# Antibody Fv variants against a CDGSH iron-binding protein

The target was the iron-binding zinc finger CDGSH type domain-containing protein from Viridiplantae.

Target sequence: PRHPRLPPTDQPTHPSPGRVRARRGLVAVRAEAGVGGINPSIRKEEEKVVDTVLAGELSKPLTPYCRCWRSGTFPLCDGSHLKHNKATGDNVGPLLVKK

Starting Fv, with heavy (HC) and light (LC) chains each numbered sequentially: VH: QVQLVQSGAEVKKPGASVKVSCKAFGYTITYDLMHWVRQAPGQGLEWVGWIFPDDGWTNYAQKFQGRVTMTRDTSISTAYMELSRLRSDDTAVYYCARQNVDPVDKPFLDYWGQGTMVTVSS VL: DIQMTQSPSSVSASVGDRVTIACRASQSVTNDLNWYQQRPGKAPQLLIYAADILESGVPSRFSGSGSGTDFTLTINSLQPEDFATYYCQQSYSYKWTFGGGTKLEIK

Structure prediction before any mutation:
């Protein structure tokens, strides 16, 4: 299902604390959301990525949802887990919702 | 490489049953719907139904309700379609075909078996 | 059930021609519409899914359009291998249905 989401807010989910170091021309250290985490790129401007689905409104008998955080149609699965598994040796598959 | 290989041609008399098998190679069948589609000689494609191999969940076209049974054995990667109380108008090529689950919610049949000719004649 | 009506039922054309094939659904199927090609004696093969997305390996001379109830398959610059039967198919409902087919023959 496609649905509009609230405007995104940018907040880190697992920020690495910035180390305090004195440096000339100091660049402000900002925790980059998704670095070292499980979500590398999806809706990083949002405070927290949350999708809701009304199960009774699903139109298909079987609806696959992404568990790899790589889908170009997130939260729906587009098969990106296959490429991810080949590259990393992992065994991720979608969540299959039956209606 | 994905391949679906079906059982050989069958000749049956009216009133009999036929069971066609479809063996899958190159993927695990458990989580992909398997469809059956038939085609009478010189005619178009007709959807018969599908099975979800994980738990045996099925959905059949109305005209086949009560006469068709789809089953599977995931340990040998094989799906089956049985059609009972055969009539001459059941004469057709019967195809198995895999539904993709990977694309966004727009399903289609990405791999087809070679077809099994079932001839019903007295 | 959703009925799918294809027209024409057959068409004769020459290599290099542009051909269009229509498919009409009895109710909206959104863009849940697929096109298959079937060469004589062979199983069907997917050409287009979601109304307008070409399957991998399908030549760009094929295109699809439409949404709702009215859909078109277009073949630009026909090649000898394109003489086949074409089927539309809706995947919108729990019970799938195919169009009656359009046979494309060499003139």
């Amino acid at each position: 299902p496609r649905h509009p989401r609230l405007p995104p807010t940018d907040q880190p989910t697992h920020p690495s604390p910035g180390r305090v170091r004195a440096r000339r021309g100091l660049v402000a250290v900002r925790a980059e959301a998704g670095v070292g985490g499980i979500n590398p790129s999806i809706r990083k401007e949002e405070e927290k990525v949350v999708d809701t689905v009304l199960a009774g409104e699903l139109s298909k008998p079987l609806t696959p949802y992404c568990r790899c955080w790589r889908s170009g149609t997130f939260p729906l699965c587009d098969g990106s887990h296959l490429k991810h598994n080949k590259a990393t040796g992992d065994n991720v598959g979608p969540l299959l919702v039956k209606k | 490489q994905v391949q679906l290989v079906q059982s050989g041609a069958e000749v049956k008399k009216p009133g009999a049953s036929v069971k066609v098998s479809c063996k899958a190679f190159g993927y695990t069948i458990t989580y992909d719907l398997m469809h059956w589609v038939r085609q009478a000689p010189g005619q178009g494609l007709e959807w018969v139904g599908w099975i979800f191999p994980d738990d045996g969940w099925t959905n059949y076209a109305q005209k086949f309700q009560g006469r068709v049974t789809m089953t599977r054995d995931t340990s040998i990667s094989t799906a089956y379609m049985e059609l009972s109380r055969l009539r001459s108008d059941d004469t057709a090529v019967y195809y198995c075909a895999r539904q993709n689950v990977d694309p966004v919610d727009k399903p289609f049949l990405d791999y087809w078996g070679q077809g099994t000719m079932v001839t019903v004649s007295s | 059930d959703i009925q799918m009506t294809q027209s024409p039922s057959s068409v004769s054309a020459s290599v290099g021609d542009r051909v269009t094939i229509a498919c009409r659904a009895s109710q909206s199927v959104t863009n849940d519409l697929n096109w298959y090609q079937q060469r004589p004696g062979k199983a069907p093969q997917l050409l287009i899914y979601a109304a307008d997305i070409l399957e991998s390996g399908v030549p760009s001379r094929f295109s699809g359009s439409g949404s709702g109830t009215d859909f078109t398959l277009t073949i630009n610059s026909l090649q000898p291998e394109d003489f086949a039967t074409y089927y539309c198919q809706q995947s919108y409902s729990y019970k799938w249905t195919f169009g009656g087919g359009t046979k494309l023959e060499i003139k």

All structures and changes in binding described here were predicted by computer, and none was measured experimentally.

## HC Y to D at position 31

HC Y31, in CDR-H1, lay against target L96. With aspartate there, the variant underperformed the starting design in silico. It could not be placed reliably on the target, so its contacts were unknown. A short, charged side chain was probably a poor substitute for a ring covering a leucine.

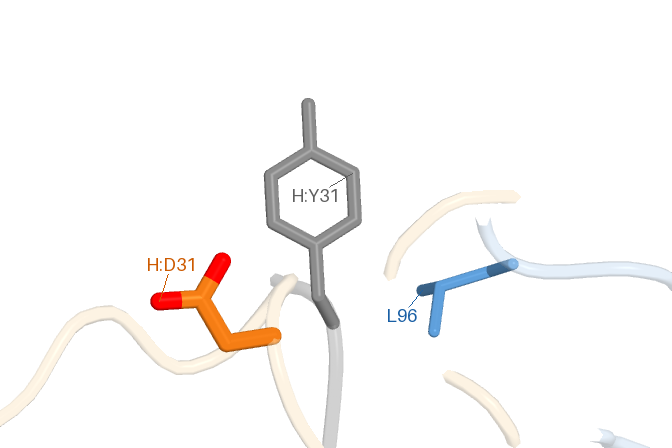
HC Y to D at position 31, overlaid on the earlier pose near target L96, with the old side chain gray, the new one orange and the target blue. These views use one predicted model apiece and draw its polar contacts as dashes; the description keeps to bonds found in a majority of the models.

## HC F to E at position 52

Glutamate replaced HC F52, a CDR-H2 ring resting on target L62 and K98. This also underperformed the start computationally, and no dependable binding mode emerged. An acid might have paired with the lysine, but losing the nonpolar cover over the leucine likely mattered more.

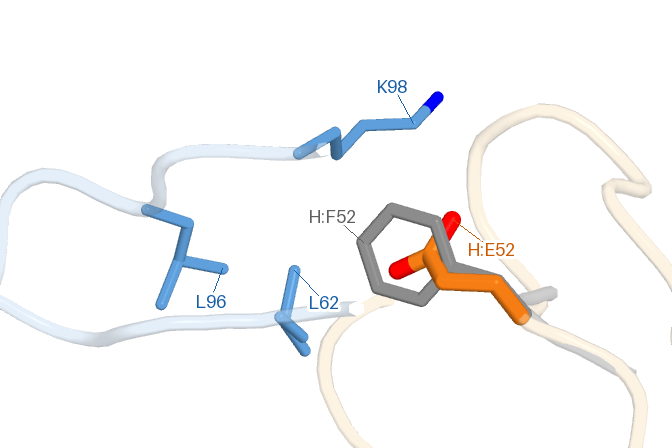
HC F to E at position 52, overlaid on the earlier pose beside target L62, L96 and K98.

## HC V to T at position 104

HC V104, in CDR-H3, only grazed target C77 and D78. Its replacement by threonine underperformed in silico and left the complex uncertain. Such light contacts did not explain the loss, although the similar shapes of the two residues pointed to the added hydroxyl as the problem.

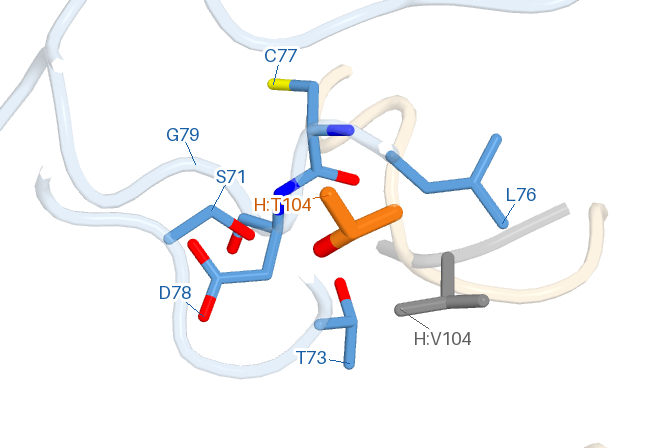
HC V to T at position 104, overlaid on the earlier pose near target L76, C77 and D78.

## HC V to E at position 104

The same valine, at the edge of target C77 and D78, became glutamate. The variant underperformed the start in the predictions, again without a trustworthy placement. Repulsion from target D78 may have added to the cost of making this position polar.

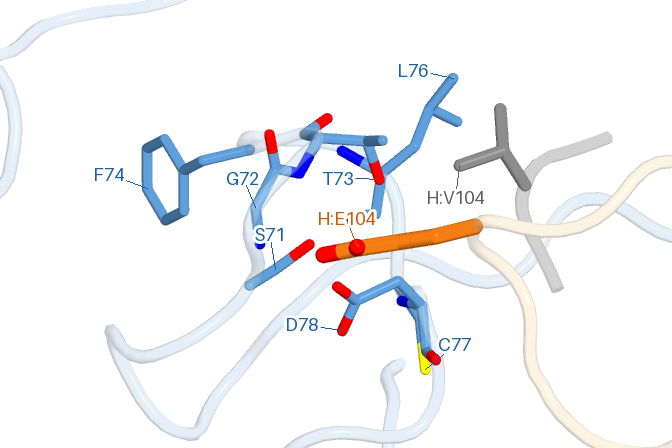
HC V to E at position 104, overlaid on the earlier pose near target T73, L76, C77 and D78.

## HC D to L at position 102

HC D102, in CDR-H3, made a backbone-to-backbone hydrogen bond with target G79. The leucine variant outperformed the start by a wide margin in silico and became the running best.

HC L102 settled against target P64 and L96. Nearby, HC P103 gained contact with target G79 and HC V104 with target D78. LC S91 picked up a backbone hydrogen bond to target K60, while HC P107 eased away from that lysine. Leucine probably suited the nonpolar patch much better than an acid, which is costly to strip of water, and may have helped seat the rest of the loop.

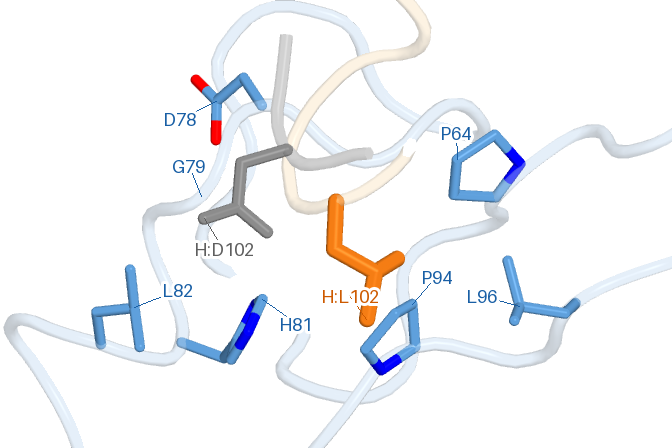
HC D to L at position 102, with target P64, G79, P94 and L96.

## HC V to M at position 101

In the new running best, HC V101 of CDR-H3 sat against target L62. Methionine there underperformed heavily in silico. No reliable complex was predicted, perhaps because the longer side chain did not fit a space suited to compact valine.

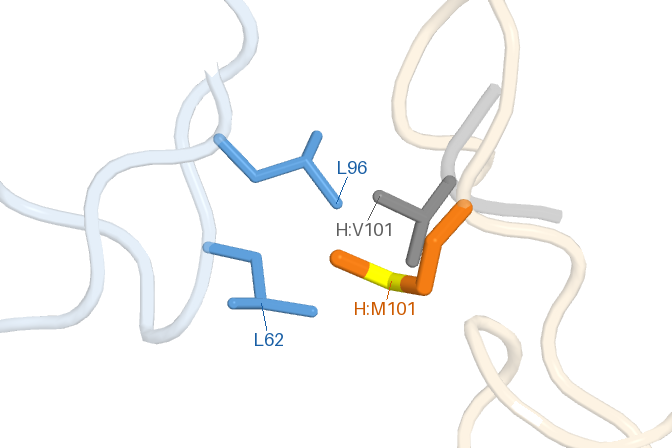
HC V to M at position 101, beside target L62 and L96.

## HC Y to I at position 31

HC Y31, still on target L96, was changed to isoleucine. Computationally, the variant underperformed the running best by a large margin. HC I31 merely brushed target P94, and HC L102 lost its hold on target P64 and L96. Together with the aspartate result, this suggested that the position needed the reach of an aromatic ring as well as nonpolar character.

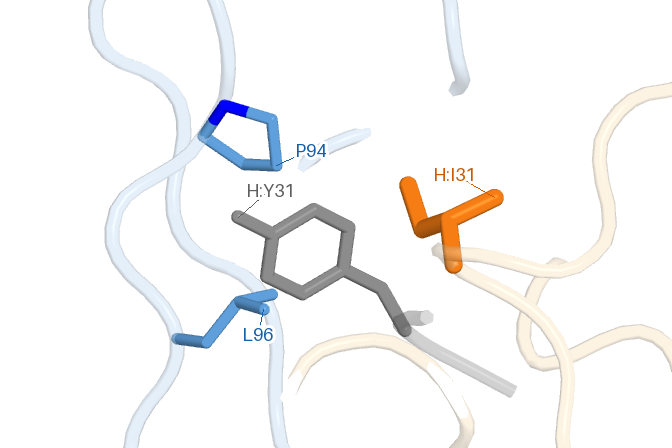
HC Y to I at position 31, with target P94 and L96.

## HC F to D at position 52

Aspartate took the place of HC F52, which now touched target L62, L96 and K98. The result strongly underperformed in silico, with no convincing bound arrangement. As with glutamate, the likely cause was putting a charge where a ring had covered nonpolar surface.

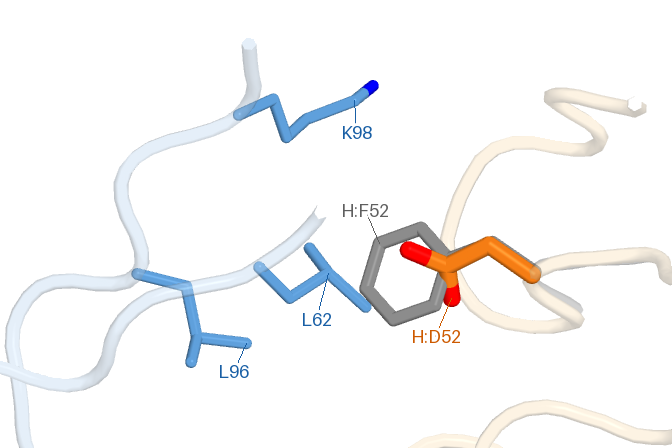
HC F to D at position 52, overlaid on the earlier pose near target L62, L96 and K98.

## HC V to S at position 104 and D to S at position 105

Two CDR-H3 residues became serine: HC V104, which leaned on target D78, and HC D105, which skimmed target K60, L62 and P64. The pair greatly underperformed the running best in silico, and its placement was unresolved. A loss fitted the earlier polar mutations at HC position 104, but neither serine could be blamed alone.

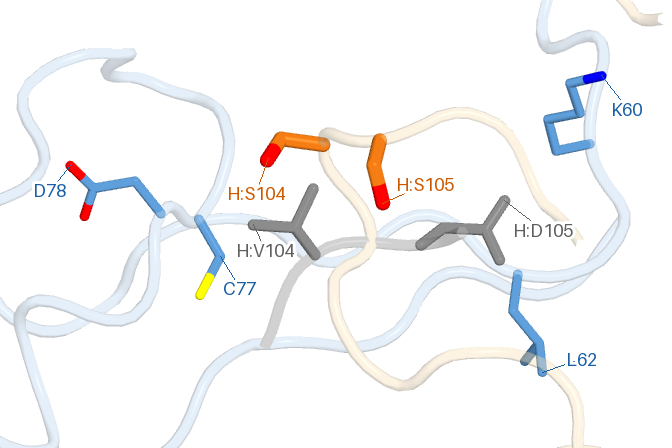
HC V to S at position 104 and D to S at position 105, overlaid on the earlier pose near target K60, L62, C77 and D78.

## HC L to I at position 33

HC L33, in CDR-H1, contacted target L62 and was swapped for its isomer, isoleucine. In the predictions, this underperformed severely. HC I33 still reached target L62, but the hydrogen bonds from LC S91 and LC Y94 to target K60 disappeared. Moving the branch closer to the backbone may have shifted how this stretch of the target sat between the two chains.

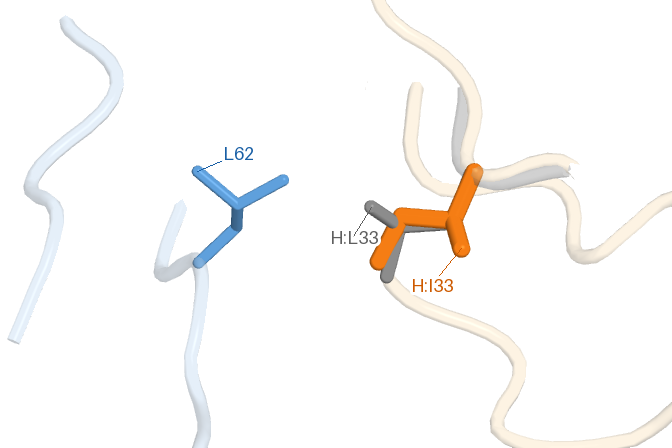
HC L to I at position 33, next to target L62.

## HC P to I at position 103 and LC Y to D at position 94

HC P103, which rested on target G79, became isoleucine. Aspartate also replaced LC Y94 in CDR-L3, which lay along target K60, P61 and K99 and hydrogen bonded to the backbones of both lysines. This variant outperformed the running best in silico, and both mutations were carried forward.

HC I103 covered target D78 and G79, and LC D94 formed a salt bridge with target K99. HC L102 added target P94, while HC V104 met target L76 and made a backbone-to-backbone hydrogen bond with target C77. In exchange, HC Y31, F52 and W57 lost contact with target L96, K98 and K99, respectively. Removing proline may have freed CDR-H3 to fit more closely, and the acid may have suited a lysine-rich region, but their contributions were not separated.

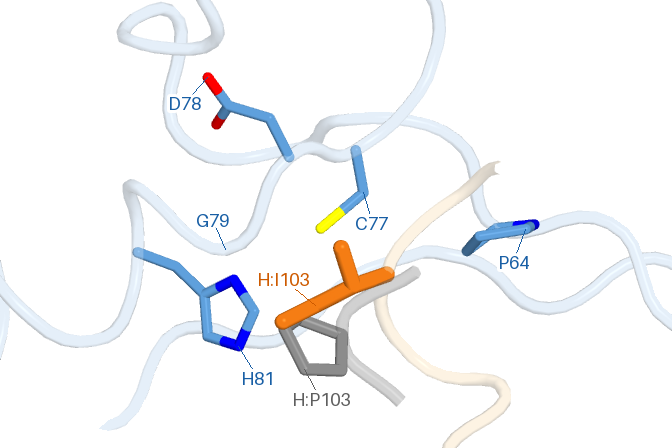
HC P to I at position 103, with target C77, D78 and G79.

## LC S to G at position 93

LC S93, in CDR-L3, had no consistent contact with the target. A glycine there roughly matched the running best in silico and was not kept. Glycine made no lasting contact either, and the salt bridge between LC D94 and target K99 was lost, which hinted that this bridge contributed little.

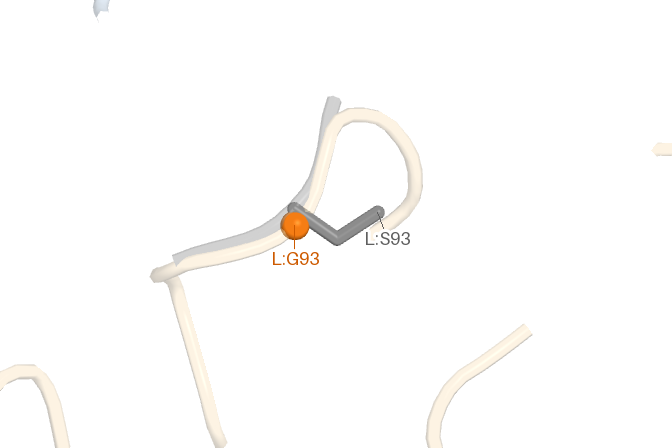
LC S to G at position 93, with no target residue close enough to draw.

## HC F to Y at position 52 and I to L at position 103

Tyrosine replaced HC F52, which touched target L62 and L96, and leucine replaced HC I103, which touched target D78 and G79. Together they underperformed by a wide margin in silico.

Of those partners, HC Y52 kept only L62 and HC L103 only D78. HC Y31 regained target L96, but HC L102 lost it, and HC V104 met target T63 and P64 while giving up its hydrogen bond to target C77. Either the extra hydroxyl or the altered branching could have displaced CDR-H3.

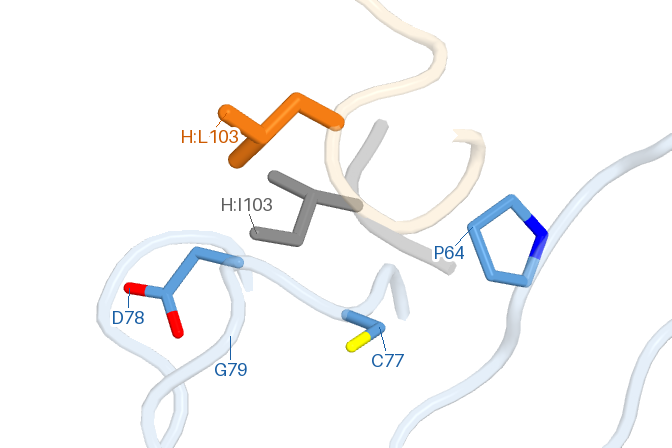
HC I to L at position 103, with target P64, C77, D78 and G79.

## LC D to Y at position 32

LC D32, in CDR-L1, formed a salt bridge with target K60. Mutating it to tyrosine gave a variant that sharply underperformed in silico and had no well-defined position on the target. The bulky, neutral ring probably deprived the lysine of a charge partner and may also have crowded it.

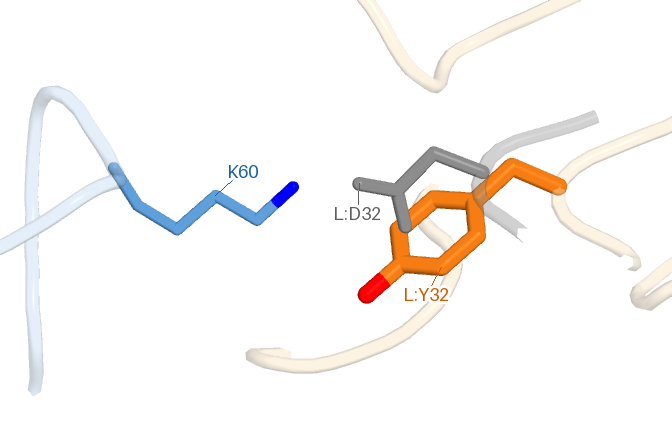
LC D to Y at position 32, beside target K60.

## HC P to D at position 107

HC P107, in CDR-H3, made only glancing contact with target K60. Aspartate there outperformed the running best in silico and was carried forward. HC D107 pressed against target K60 and formed a salt bridge with it. The gain plausibly came from giving the lysine another polar partner alongside LC D32, though removing proline's backbone constraint could also have helped.

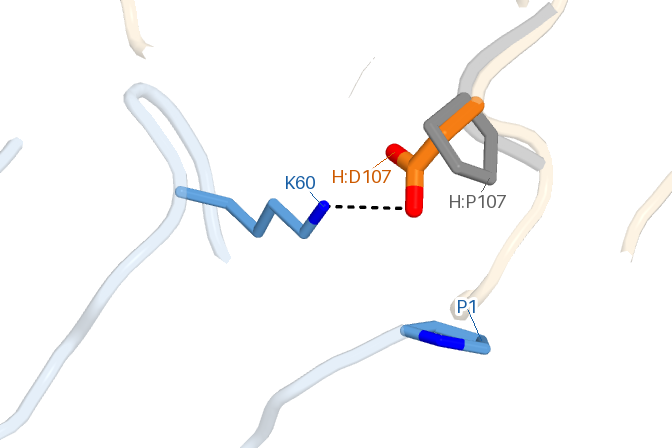
HC P to D at position 107, with target P1 and K60.

## HC Y to F at position 31 and D to N at position 107

HC Y31, back on target L96 in the running best, became phenylalanine, and HC D107, paired with target K60, became asparagine. The variant performed about level in silico, so the running best stayed unchanged.

HC F31 kept target L96, and HC N107 stayed against target K60 without the salt bridge. Unless the mutations offset each other, neither the hydroxyl at HC position 31 nor the full charge at HC position 107 appeared essential.

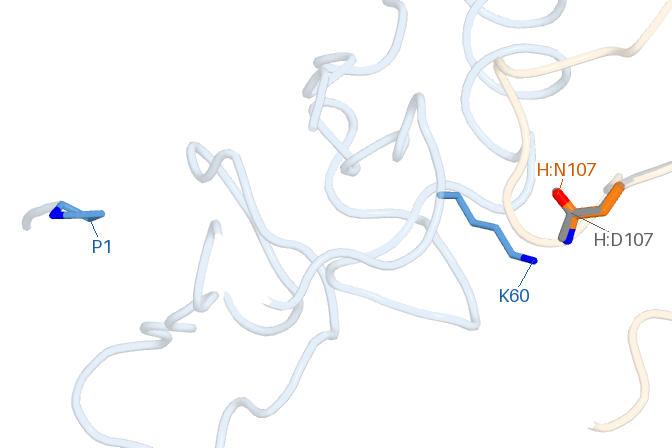
HC D to N at position 107, with target P1 and K60.

## The overall best and what the predictions favored

The overall best carried HC D to L at position 102, HC P to I at position 103, HC P to D at position 107 and LC Y to D at position 94. It far outperformed the start in silico, with a confidently predicted interface.

Its sequence: VH: QVQLVQSGAEVKKPGASVKVSCKAFGYTITYDLMHWVRQAPGQGLEWVGWIFPDDGWTNYAQKFQGRVTMTRDTSISTAYMELSRLRSDDTAVYYCARQNVLIVDKDFLDYWGQGTMVTVSS VL: DIQMTQSPSSVSASVGDRVTIACRASQSVTNDLNWYQQRPGKAPQLLIYAADILESGVPSRFSGSGSGTDFTLTINSLQPEDFATYYCQQSYSDKWTFGGGTKLEIK

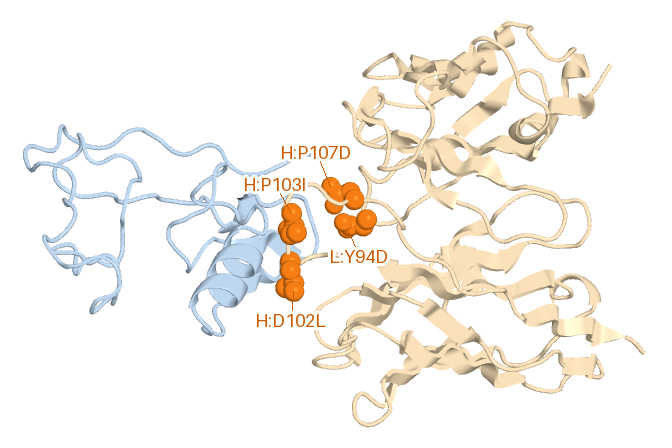
The whole final complex, with the target pale blue, the binder pale orange and the side chains that differ from the start as orange spheres.

The predictions favored closely fitted nonpolar cover over target P61, L62, P94 and L96. That meant an aromatic ring at HC position 31, phenylalanine at 52, leucine at 33 and 102, and compact valine at 101. HC W50 and W57 also lined this surface but were never varied. Along target L76 to G79, the preferred design used the branched, nonpolar HC I103 and V104, with a backbone hydrogen bond to target C77.

Around target K60, the predictions favored aspartate at LC position 32 and aspartate, or possibly asparagine, at HC position 107. The evidence was weaker at the other lysines: HC D55 paired with target K98 but went untested, and the bridge from LC D94 to target K99 seemed dispensable.

They disfavored acids at HC positions 31 and 52, polar residues at HC position 104, methionine at HC position 101 and tyrosine at LC position 32. Even isoleucine fared poorly at HC positions 31 and 33, so side-chain shape appeared to matter as well as hydrophobicity.